The surface covered by this nanobody was a stretch of loops, strands and helices on a phosphohistidine phosphatase from Gammaproteobacteria, where leucines lay among polar and charged side chains. Every structure and binding outcome you will hear about was computed, not measured.

The target had this sequence: MKNLTLIRHAEAQPQQFFESDRDRGLTQRGLYQIEVIASQLKEKKCLPDYLLCSPAERTLQTAQLICKRLKINPKLINLNPILYSGDTEDIIKLISSLNLSLHTFIIGHNPTLSCLAQKLCPMTQSIILPTAGVISLYFDITNWDNLLTKHGRLLFFIEPGHE

The nanobody started as: QVQLQESGGGLVQAGGSLRLSCTASGRTDDISNMGWFRQAPGKEREFVATVSVYYGITDYADSVKGRFTISRDNAKNTVYLQMNSLKPEDTAVYYCAALVSELWTPPPPNQYWGQGTQVTVSS

Here is the predicted structure of the unmutated complex.
Amino acid sequence: MKNLTLIRHAEAQPQQFFESDRDRGLTQRGLYQIEVIASQLKEKKCLPDYLLCSPAERTLQTAQLICKRLKINPKLINLNPILYSGDTEDIIKLISSLNLSLHTFIIGHNPTLSCLAQKLCPMTQSIILPTAGVISLYFDITNWDNLLTKHGRLLFFIEPGHE
Amino acid sequence: QVQLQESGGGLVQAGGSLRLSCTASGRTDDISNMGWFRQAPGKEREFVATVSVYYGITDYADSVKGRFTISRDNAKNTVYLQMNSLKPEDTAVYYCAALVSELWTPPPPNQYWGQGTQVTVSS
Repeated sequence: MKNLTLIRHAEAQPQQFFESDRDRGLTQRGLYQIEVIASQLKEKKCLPDYLLCSPAERTLQTAQLICKRLKINPKLINLNPILYSGDTEDIIKLISSLNLSLHTFIIGHNPTLSCLAQKLCPMTQSIILPTAGVISLYFDITNWDNLLTKHGRLLFFIEPGHE
Repeated sequence: QVQLQESGGGLVQAGGSLRLSCTASGRTDDISNMGWFRQAPGKEREFVATVSVYYGITDYADSVKGRFTISRDNAKNTVYLQMNSLKPEDTAVYYCAALVSELWTPPPPNQYWGQGTQVTVSS
């Protein structure tokens, strides 16, 4: 049985003059969004045993703050450039290499994360992840190699700042 | 680098039991999961069991649920597979695997493999 939880980074500063996109950090609202979703993840006891994160500053800050709030060992954070620049097929291949993981978190970007969820789970077809949005999926598989053989089930969707 | 060494394989009659062990060495602080795969002649390697290091959560392939139990000794960086009620279909090379998690390490390879230990179940 496998769980996949997709998290879009929290609200980020706009790109400043001469700043690369990769270096954009979180806004104060972004920090608050993480507090909200971390509280809900804690309540749902939603914990990863493996965490893939885009190397962008906004995704790394999101991952680190989630780990801090949930008391997750930060050694679980793995930075992977595929989450910054790859497509859904690249990410699926990456997930498929982690067969020992029971619950993988992915912290990344739109549109790719929303497209990934929609490809894996028909119930998410109308969902576009907001900043700090969370989609958690369940798969009745024992091997991530079989990820595309069955549709995932939507366990929950969290929108920060939405009641 | 992580090195994995399996032991405990052998020949056993159907209905019998074996216990496999796998000891990790090297950069063991970064291991997030340990587990077992198996490969029968002419078949692809298949998942058997996993345990998460930080939470102790386990999972099993459907074909072995209720018969196999995975456990871990943190002090010795060792994972065990207790295999009960063995069937001829369980005959395979059993591979230990470890999944590594590290903040700044490029992913592949994220998973390391042992050399394998033969389990043969005779009818």

Residues are numbered sequentially along each chain, not by an antibody scheme. Each trial was compared with the best design so far, which I will call the parent sequence.

We began in CDR3 with S101A and P107G, which our calculations indicated favored complex formation. Alanine gave up serine's hydrogen bonds to target K75, L76 and N78 but still rested against L76. Where proline had leaned on target N80, glycine made a backbone hydrogen bond, and binder T105 gained one too. A more flexible loop may have settled better, though neither substitution was tested alone. Both were carried forward.

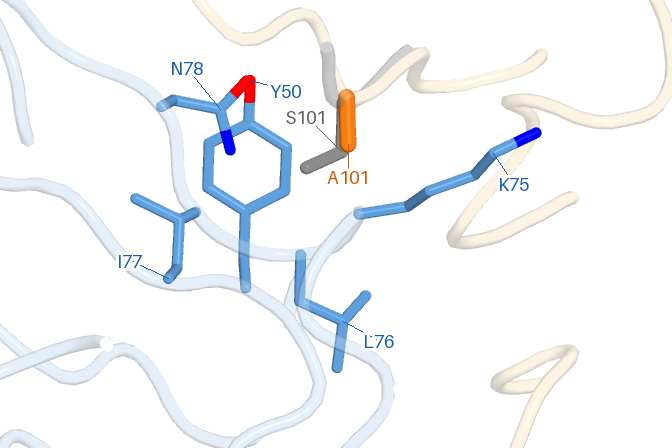
S101A is shown with the old side chain gray, the new one orange, and target Y50, K75, L76 and N78 blue. Here and below, any dashes link polar atoms that lie close in one sampled model; a bond that most other predictions lack is treated as absent in the text.

Following S52Y and Y55R in CDR2, the target was predicted to be bound far worse. The original residues had touched target D49 and L47, respectively, but the variant could not be placed reliably. Crowding by the new tyrosine was one possible cause.

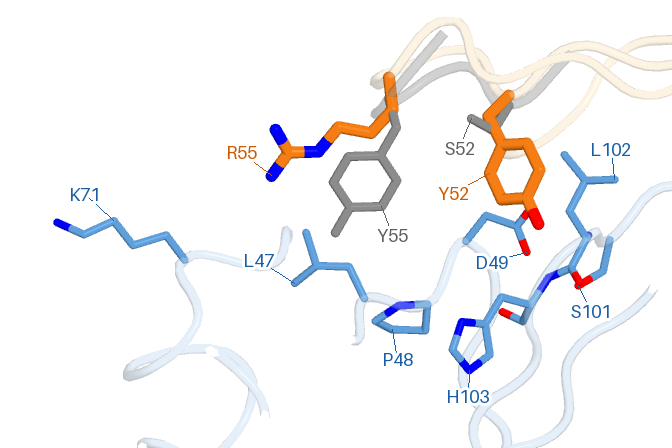
S52Y and Y55R are laid onto the parent pose near target L47 and D49.

All told, the T50I, L103M and Q111L variant was expected to bind much more weakly. Isoleucine lacked the hydroxyl that had bonded to the backbone of target L100, and methionine lost side-chain contact with target L79. New packing of binder L111 against target L100 apparently could not compensate.

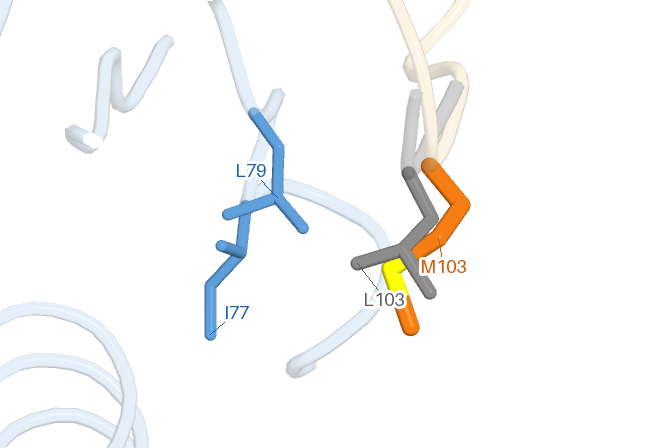
L103M is shown beside target I77 and L79.

With P106L and G107P, modelled affinity fell sharply. Leucine spread from target P81 onto L79 and N80, but proline, which has no amide hydrogen, lost the backbone bond to N80. Binder P109 also left target L94 and L98, suggesting that the loop had been reshaped.

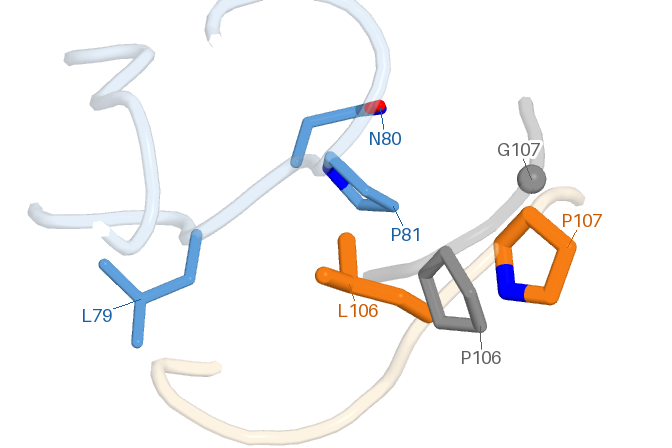
P106L and G107P appear with target L79, N80 and P81.

For T105V, the predicted change in binding was a decrease. Valine swapped a hydroxyl for a methyl group, yet the backbone bonds to target L79 and N80 survived, so the contacts did not explain the loss.

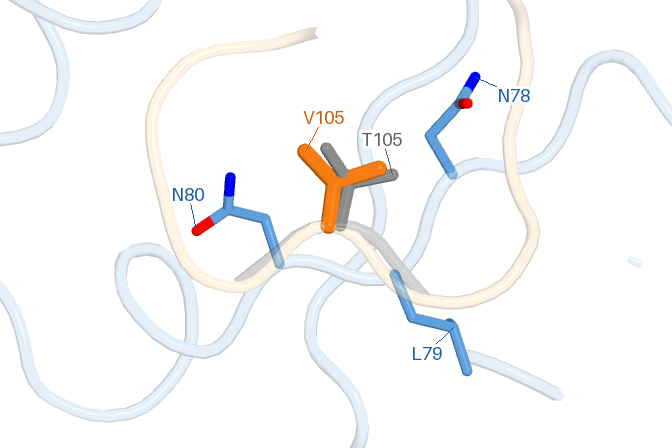
T105V is shown with target N78, L79 and N80.

The computed effect of N33K in CDR1, together with S52N, was strongly detrimental, and no dependable pose emerged. Binder N33 had hydrogen-bonded to target D49 and the backbone of L100, while binder S52 sat against D49. Lysine offered a complementary charge, but was perhaps too long to bridge both partners.

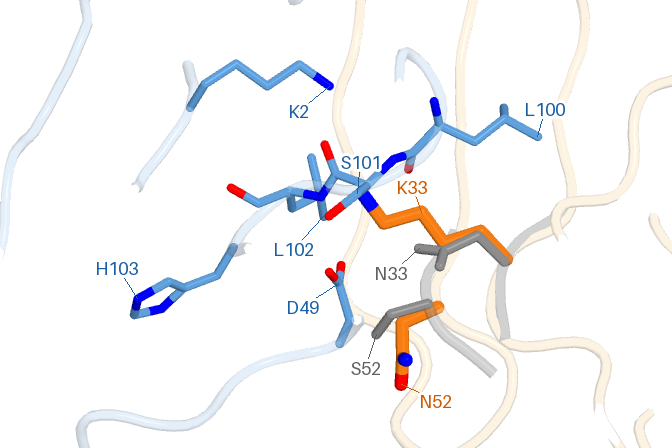
N33K and S52N are laid onto the parent pose near target D49 and L100.

Next came E102H, T105Y and P106I, which the calculations indicated disfavored the complex. Positions 102 and 105 lost their backbone bonds to target N78, L79 and N80, while isoleucine kept proline's contact with target P81. Binder L103 gained a backbone bond to target I77, but binder W104 left target P55 and P81, as though CDR3 had slipped along the strand.

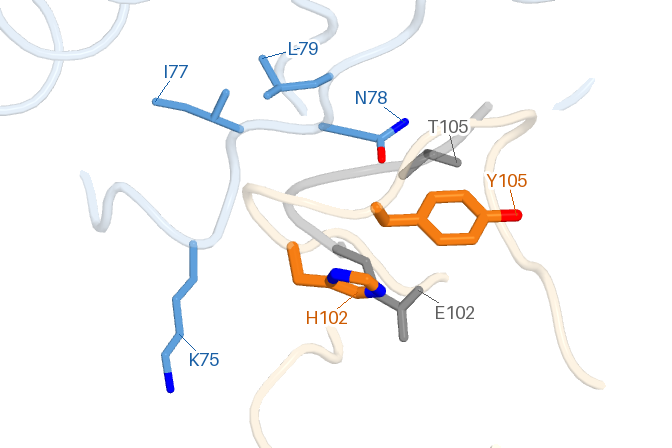
E102H and T105Y appear with target K75, I77, N78 and L79.

After T58E, L103V and T105V, the target was expected to be held far less well. Position 58 only grazed target L102 before and after, and position 105 kept its backbone bonds. The shorter valine at 103 no longer packed against target L79, which may have added to the cost already seen for T105V.

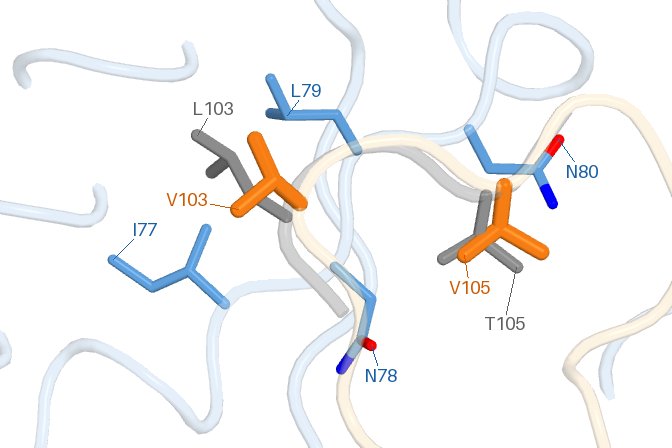
L103V and T105V are shown along target I77 through N80.

Taken together, Y55F, A97D and P106L gave much weaker predicted binding, and the nanobody shifted. Position 55 moved from target L47 to F156 and F157, and position 106 from target P81 to L47. Alanine 97 had lain near target L100, whereas aspartate paired with target R153. A charge may have been unwelcome beside that leucine.

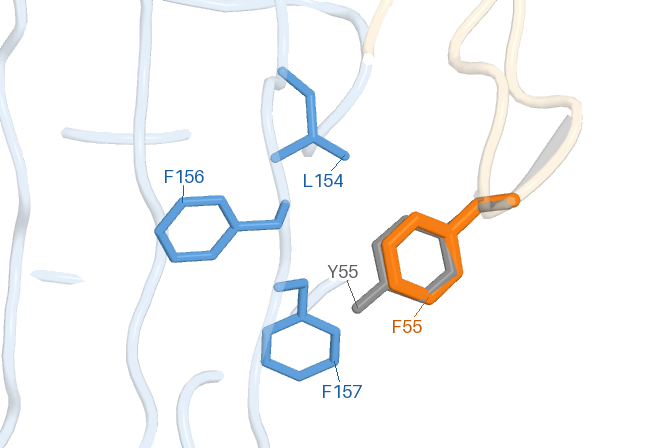
Y55F is shown near target L154, F156 and F157, with the old binder laid onto the new pose.

With G107F, computed affinity decreased relative to the parent sequence. The ring reached target I82, K93 and L94, but this position's backbone bond to N80 disappeared. Proline had lacked that bond too, so glycine's conformational freedom probably mattered more than added surface.

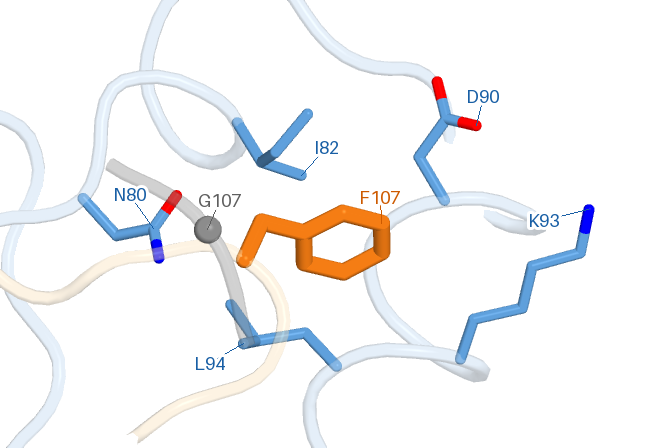
G107F appears among target N80, I82, K93 and L94.

For L99T and V100W, the prediction was a steep drop in binding, with no trustworthy pose. Binder L99 had nestled among target Y50, L98, L100 and S101, and the backbone of binder V100 had bonded to Y50. Either a small polar residue in that greasy patch or a bulky neighbor could have upset the fit.

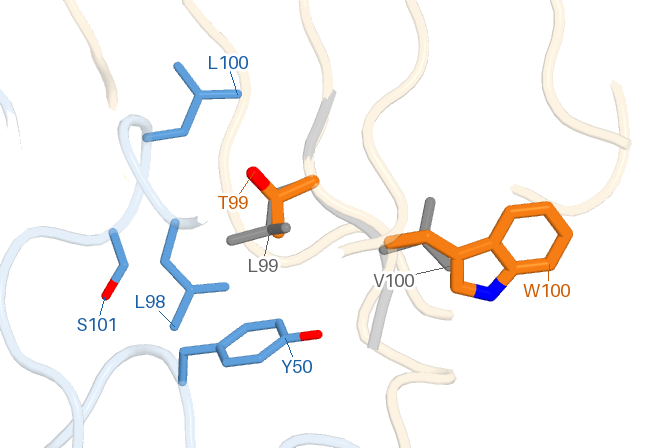
L99T and V100W are laid onto the parent pose near target Y50, L98 and L100.

The modelled effect of N33L alone was severely detrimental. Leucine touched target D49 and L100 but could make neither of asparagine's hydrogen bonds, and binder T50 lost its bond to L100 as well. Since leucine and asparagine are similar in size, polarity seemed to be what counted.

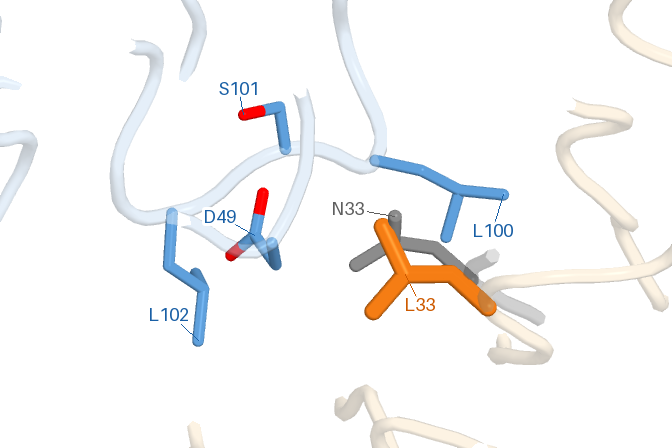
N33L is shown with target D49 and L100.

The parent sequence still carried only S101A and P107G when L103Y was tried, and our calculations indicated that it favored complex formation. Tyrosine retained both the backbone bond and the packing with target L79, while binder S32 gained contact with target Y50. The ring may have covered L79 more effectively, where methionine and valine had lost their packing, though the contacts left this open. Tyrosine was kept.

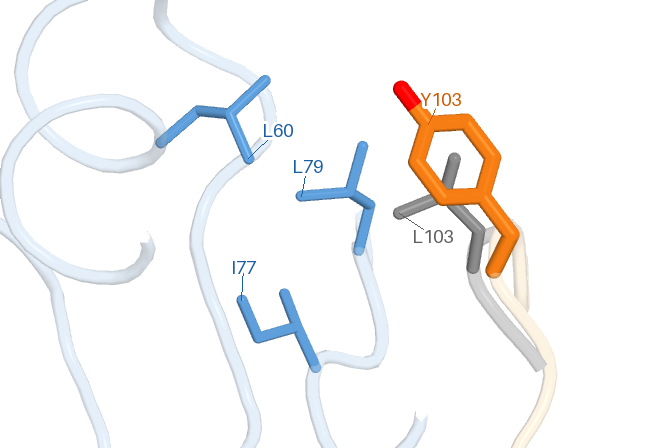
L103Y appears beside target L60, I77 and L79.

Following I57R and P106L, the target was predicted to be bound about as well as before. Arginine, in CDR2, stayed against target L102 and added a hydrogen bond to N3, and leucine firmed up a glancing contact with target P81. Losses elsewhere, at target Y50 and N99, may have offset these gains. The parent sequence stood.

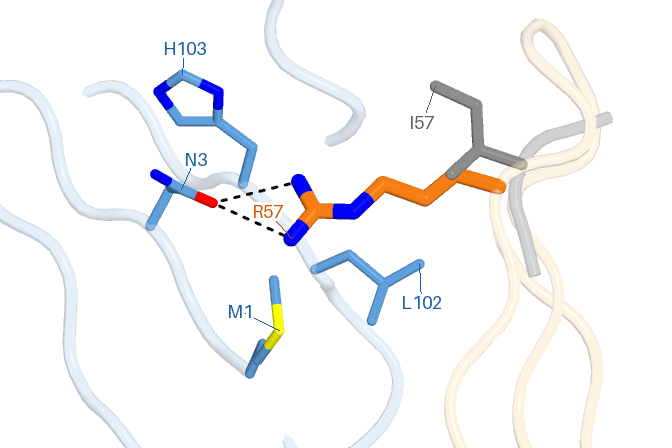
I57R is shown with target M1, N3 and L102.

The W104M variant was computed to bind far more weakly. Tryptophan had spanned target P55, L79 and P81, whereas methionine reached only L79. Binder Y103 and T105 also lost their backbone bonds to the target, suggesting that the broad indole had braced this whole segment.

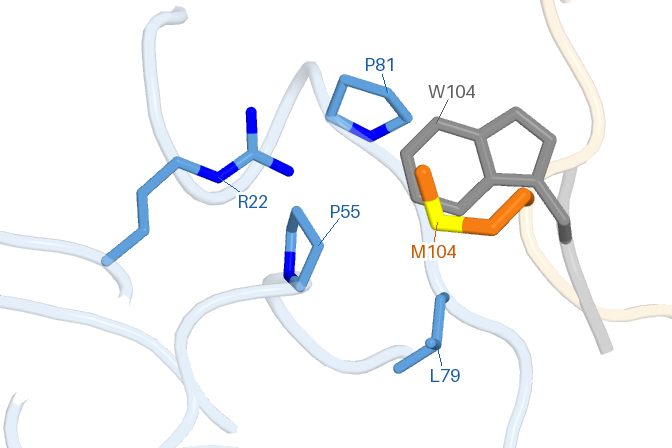
W104M appears with target P55, L79 and P81.

With D30S, Y54S and I57R, predicted affinity increased, and all three were kept. Serine 54 surrendered tyrosine's hold on target N73 and L76, but serine 30 settled against target K75, which aspartate had only brushed. Binder D29 gained a backbone bond to N73 and a salt bridge with K75. Arginine 57 still lay on target L102 and bonded to N3 and the backbone of M1. No single substitution could be given the credit.

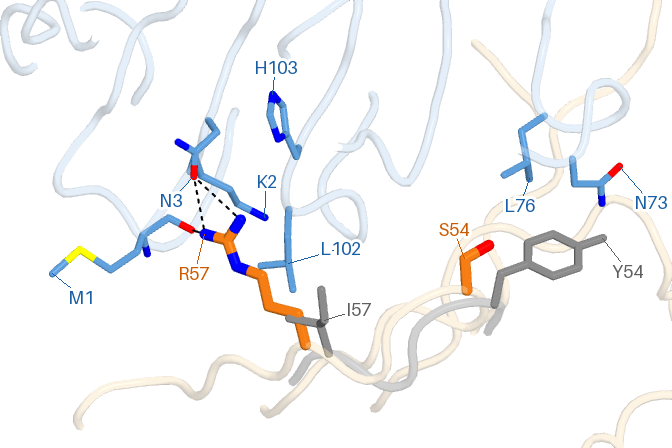
I57R and Y54S are shown with target M1, N3, N73, L76 and L102.

That made the best design overall, carrying D30S, Y54S, I57R, S101A, L103Y and P107G. It was predicted to bind far better than the start, through a confidently modelled interface.

Its sequence was: QVQLQESGGGLVQAGGSLRLSCTASGRTDSISNMGWFRQAPGKEREFVATVSVSYGRTDYADSVKGRFTISRDNAKNTVYLQMNSLKPEDTAVYYCAALVAEYWTPGPPNQYWGQGTQVTVSS

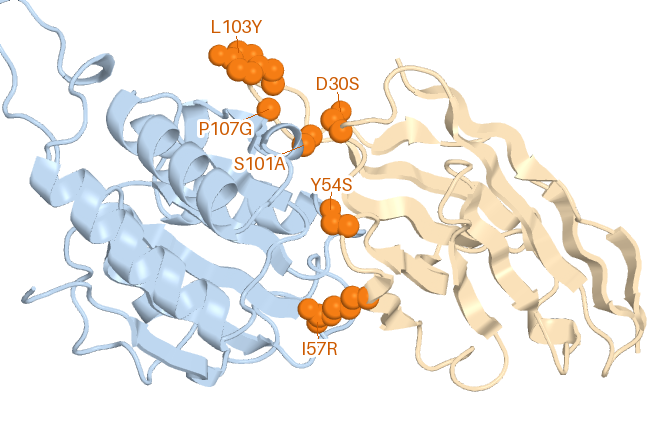
The final complex is shown with the target pale blue, the binder pale orange and the substituted side chains as orange spheres.

So what did this target want? The predictions favored a CDR3 whose backbone bonded along target N78 to N80, supported by tyrosine at binder position 103, tryptophan at 104, threonine at 105 and glycine at 107. Around target Y50 and L100, the favored designs kept a hydrophobic leucine at binder position 99, with compact hydrogen-bonding residues, asparagine and threonine, at 33 and 50. Alanine at 101, serines at 30 and 54, and arginine at 57 were favored only as parts of combinations.

The predictions argued against making binder position 33 hydrophobic, shrinking 104 or replacing glycine 107 and, less directly, against enlarging 52 or charging 97. Above all, extra packing was generally a poor trade when it cost the hydrogen bonds at the center of this interface.